User: The target is the redox-sensing transcriptional repressor Rex from Terrilactibacillus.

Target sequence: MLLNGQIPLATSERLPLYYRFLQRYAERGGKRISSSRFSELIQIDSATIRKDLSYFGTLGRKGYGYDVMHLIRFLGSVLKQDELKKMMLIGVGNLGTALLNYNFLKNNNTQITRAYDADPRKIGQRMVNLTVQSIHDLDYDDNRDIAAAILAVPQDQAQLVGEQIVKSGVKGILNFTPIRLALPNDVYIRHIDLSVELQTLIYLLNQKMEGNGNR

Starting minibinder: MSEEIEEEIGRLNILKAQAQDRLEYPENKGDDSEDNKDEISKLKEEIKILDERISELEEELRQ

Expert: All structures and changes in binding discussed here are computed predictions, not measurements.

User: The first round edits the binder with Q18->Y and K48->R. Q18 hydrogen-bonds to the backbone of target F176 and rests on L194, while K48 has no stable contact. What happens?

Expert: The pair ranks higher and becomes the parent. Y18 gives up the hydrogen bond but lies against target L194, S195 and L198, and R48 stays clear. The ring probably covers this largely nonpolar patch better, though neither edit is tested alone.

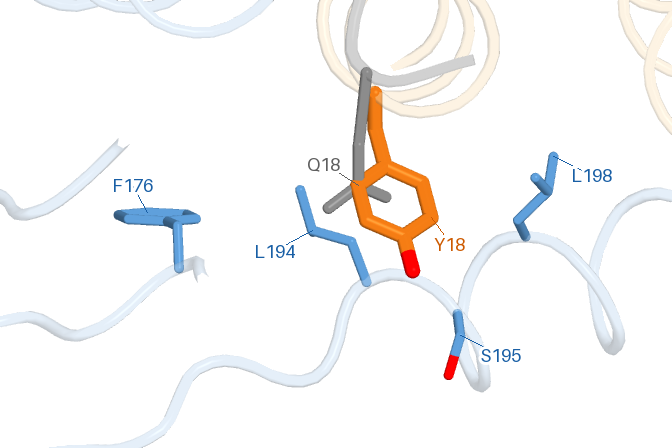
Q18->Y beside target F176, L194, S195 and L198, with the old side chain gray, the new one orange and target residues blue. Here and below, any dashes link polar atoms that lie close in one sampled model; a bond that most other predictions lack is treated as absent in the text.

User: What about E34->Q and E46->Q? E34 is off the interface, and E46 sits against target L198 and I202.

Expert: The ranking holds level, so the parent stays. Q34 remains off the interface and Q46 keeps both neighbors, suggesting that this packing needs no charge.

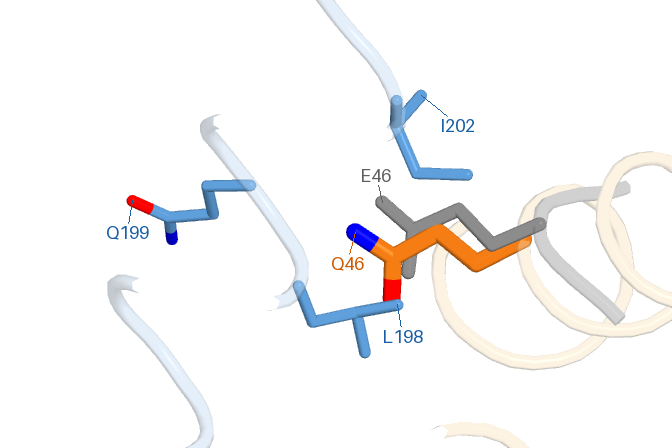
E46->Q with target L198, Q199 and I202.

User: And E3->K with L12->E? E3 forms a salt bridge with target K106 and lies near the like-charged target E27. L12 touches target L201.

Expert: There is little change, and the parent is kept. K3 has no lasting contact, E12 still meets L201, and binder Y25 picks up target D156. Losing an attraction and a repulsion together may even out.

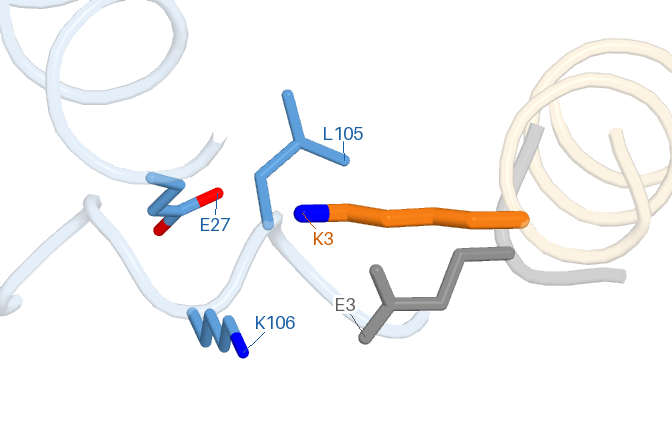
E3->K with target E27, L105 and K106.

User: Next are I49->R and L50->K in the second helix. I49 packs against target I202, L205 and M209, and L50 grazes L198, L201 and I202.

Expert: This ranks far lower and is dropped. The binder cannot be placed with confidence, so no new contacts can be described. Two charges probably suit this hydrophobic helix face poorly.

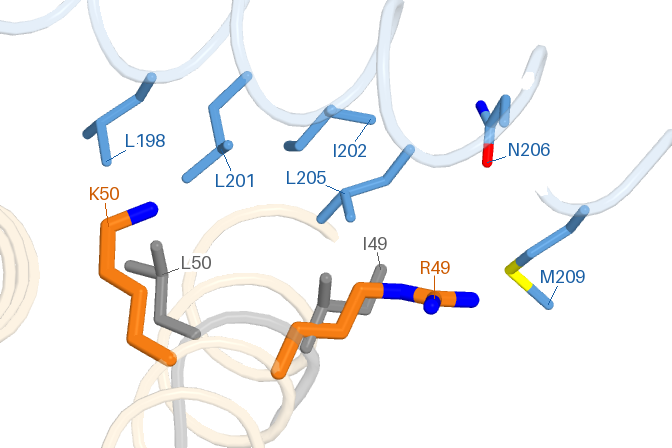
I49->R and L50->K with target L198, L201, I202, L205, N206 and M209.

User: How do E7->F and R53->Y fare? E7 makes a salt bridge with target R24, and R53 leans on target L205.

Expert: They roughly tie with the parent, which remains. F7 finds no steady partner, Y53 keeps L205, and binder N13 gains a hydrogen bond to target Y102. The salt bridge looks dispensable, and either long side chain seems able to cover L205.

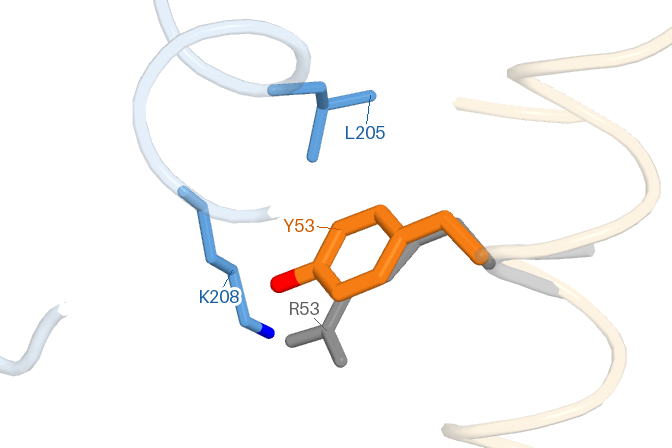
R53->Y with target L205 and K208.

User: What of E7->L with L15->V? E7 pairs with target R24, and L15 contacts target L194, E197 and L198.

Expert: The result is about even, leaving the parent in place. L7 settles on target Y102 and K106, while V15 meets L198 and L201. Each may simply trade old contacts for comparable ones.

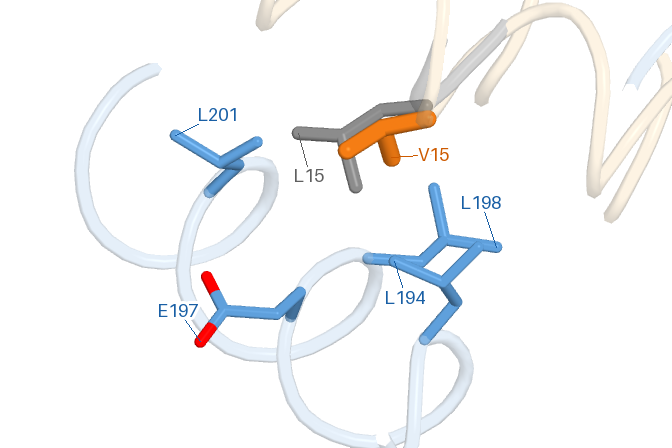
L15->V with target L194, E197, L198 and L201.

User: Now A17->G and E27->N. A17 rests on target N94, and binder E27 brushes target Q155.

Expert: These are computed to be favorable and are carried forward. G17 only skims target N94 and L95, and N27 still brushes Q155. The contacts explain little. Glycine may let the helix sit closer, or it may help to remove an acid that starts out near target D156.

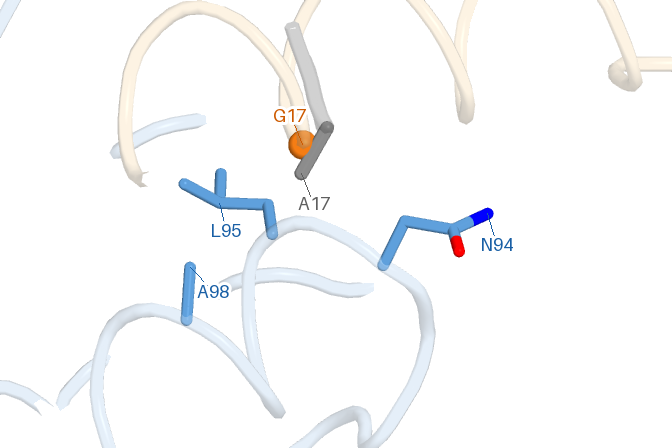
A17->G with target N94, L95 and A98.

User: Then N27->Q and D51->S? N27 lightly touches target Q155, and D51 has no regular partner.

Expert: No real difference emerges, and the parent stands. Neither new residue holds a contact, and binder I49 loses target M209. These peripheral contacts appear to matter little.

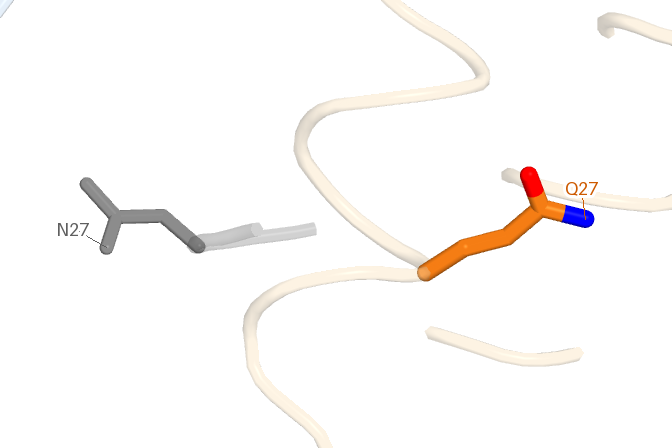
N27->Q with the old binder overlaid on the new pose and no target residue near enough to draw.

User: What follows from E7->Q and L50->E? E7 bridges to target R24, and L50 just reaches target L198 and L201.

Expert: The variant falls far below the parent and is discarded. Q7 hydrogen-bonds to target Y102 and the N103 backbone, while E50 grazes only L198. Binder Y18 gains target L95, but L15 loses E197 and I49 loses M209. Since position 7 tolerates other edits, the likelier cause is a charge at 50, beside target leucines.

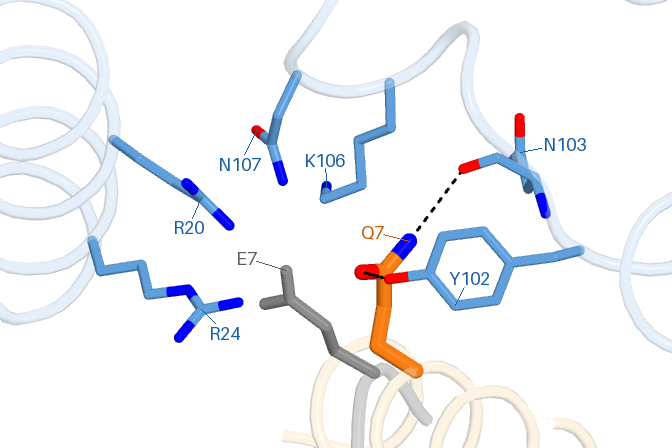
E7->Q with target R20, R24, Y102, N103, K106 and N107.

User: And I49->K with L50->E? I49 lies on target I202, L205 and M209, with L50 at the edge of L198 and L201.

Expert: This is computed to be strongly unfavorable, so the parent stays. K49 has no stable contact and E50 scarcely reaches L198. A new backbone hydrogen bond between binder G17 and target L95 apparently cannot offset the lost hydrophobic packing.

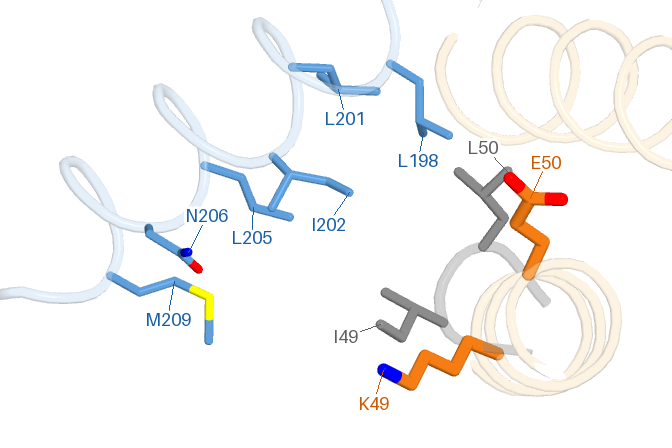
I49->K and L50->E with target L198, L201, I202, L205, N206 and M209.

User: How about I14->Y and L15->F? I14 sits on target A98, L99 and Y102, and L15 on target L194, E197, L198 and L201.

Expert: The pair ranks lower and is not kept. Y14 swaps Y102 for target F104, and F15 retains all four neighbors. Binder N13 now touches Y102, while I49 loses M209. One or both rings may be too bulky for these sites.

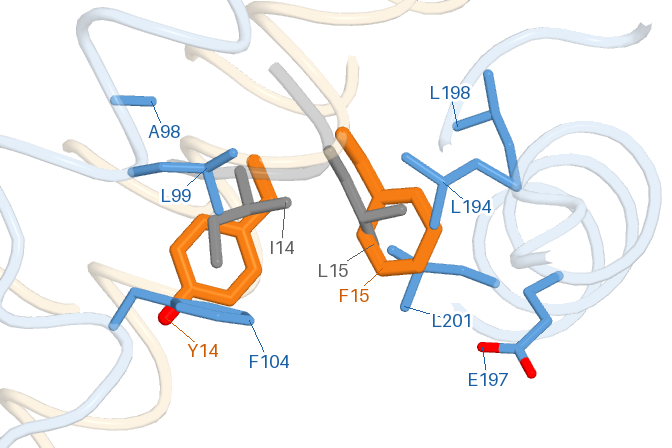
I14->Y and L15->F with target A98, L99, F104, L194, E197, L198 and L201.

User: What do Y25->F and E46->L do? Y25 packs against target P154 and Q155, and E46 against target L198 and I202.

Expert: They rank much lower and are set aside. F25 keeps only P154, and L46 keeps both neighbors. Binder Y18 gains target L95, while L15 loses E197 and I49 loses M209. These shifts hardly explain so large a drop, though the hydroxyl at 25 or a polar tip at 46 may matter.

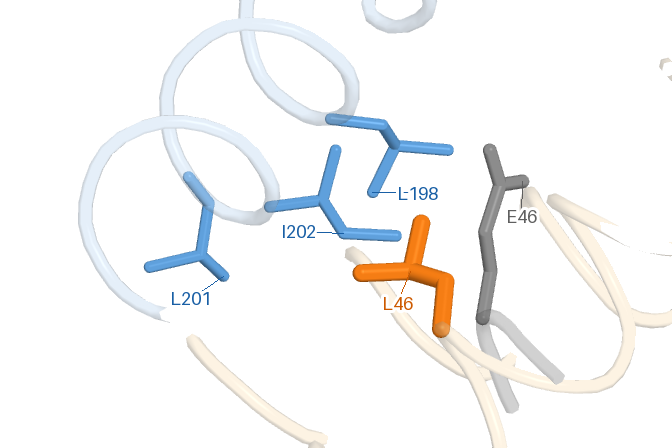
E46->L with target L198, L201 and I202.

User: Consider E7->V, R11->K and G17->S. E7 pairs with target R24, R11 grazes target Y102, and G17 skims target N94 and L95.

Expert: The trio is computed to be unfavorable, and the parent remains. V7 brushes Y102, K11 packs against it, and S17 touches N94 and hydrogen-bonds to its backbone. Crowding at 17 would fit the earlier gain with glycine, but the three effects cannot be separated.

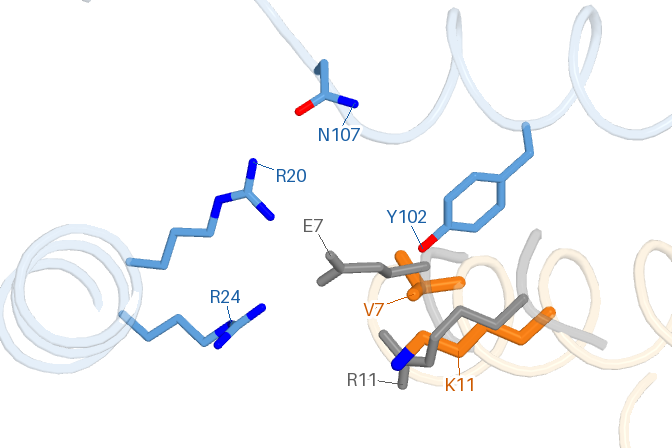
E7->V and R11->K with target R20, R24, Y102 and N107.

User: And L15->E with I49->K? L15 contacts target L194, E197, L198 and L201, while I49 contacts I202, L205 and M209.

Expert: This ranks below the parent and is dropped. E15 loses L194, and K49 trades L205 for packing and a hydrogen bond with target N206. An acid among leucines and beside E197 is probably costly. The drop is smaller than when K49 comes with E50, which again casts suspicion on charge at 50.

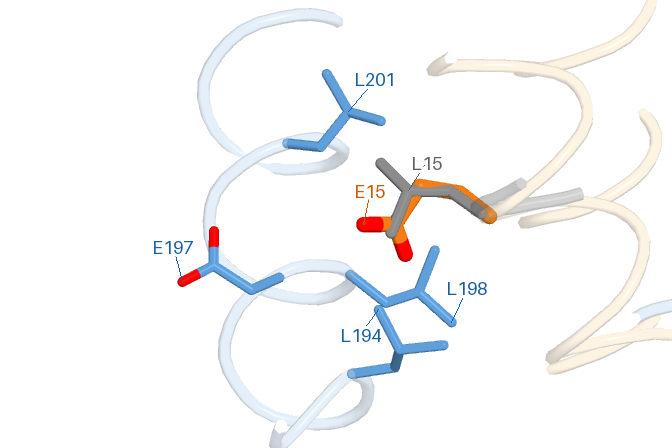
L15->E with target L194, E197, L198 and L201.

User: What about M1->G, P26->S and E46->Q? M1 grazes target R28, P26 has no steady contact, and E46 rests on target L198 and I202.

Expert: Together they rank higher and form the new parent. G1 and S26 hold no contacts, Q46 keeps its neighbors, and binder I49 loses M209. The contacts do not account for the gain. E46->Q appears earlier in a level round, so replacing proline in the helix may contribute, but that is unproven.

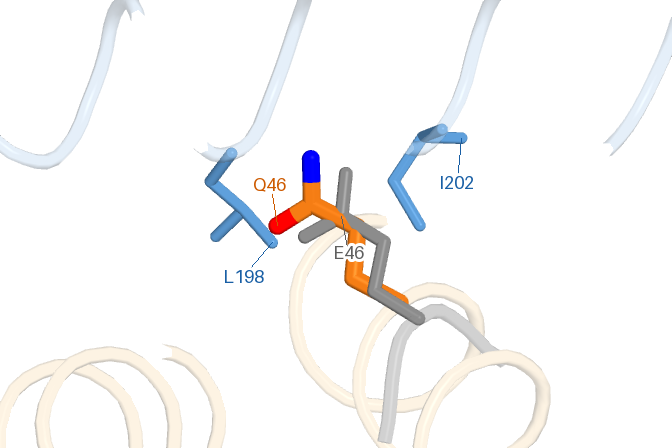
E46->Q with target L198 and I202.

User: How do E24->S and S55->A compare? E24 hydrogen-bonds to target N94, and S55 is off the interface.

Expert: The ranking is essentially unchanged, and the parent is retained. Neither new residue has a steady contact, so that hydrogen bond seems optional.

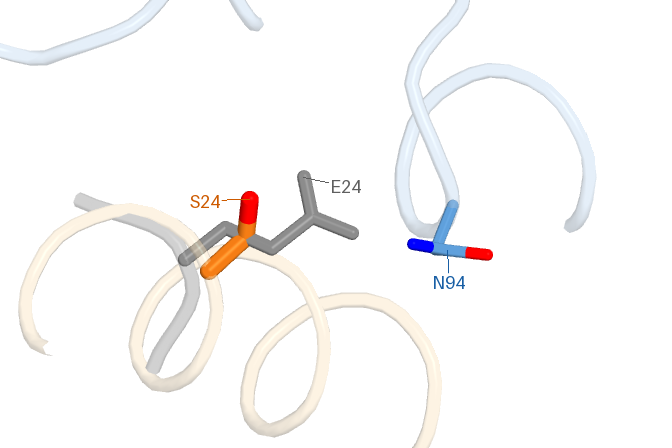
E24->S with target N94.

User: Which design is best overall, and what does this target want?

Expert: The best carries M1->G, A17->G, Q18->Y, P26->S, E27->N, E46->Q and K48->R. It ranks far above the start, with a confidently predicted interface.

Final sequence: GSEEIEEEIGRLNILKGYAQDRLEYSNNKGDDSEDNKDEISKLKEQIRILDERISELEEELRQ

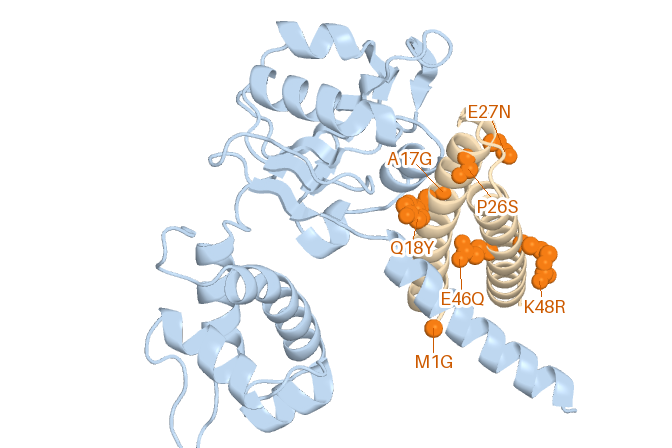
The final complex, with the target pale blue, the binder pale orange and side chains that differ from the start as orange spheres.

The predictions favor hydrophobic cover for the target helix running from L194 to L205, supplied by an aliphatic residue at binder position 15, tyrosine at 18, and I49 and L50. Binder I14 covers target A98, L99 and Y102.

Near target N94, they favor glycine at binder position 17. Binder D21 hydrogen-bonds to N94 and to the backbone of N94 and L95, though no round tests it. The better designs also keep tyrosine at 25, against target Q155, and a polar residue at 46. Positions 3, 7, 12, 24 and 53 look more forgiving.

The predictions argue most against charge at binder position 50. They also disfavor charges at 15 and 49, rings at 14 and 15 together, and F25 with L46. Because every round combines edits, each single-position preference remains an inference.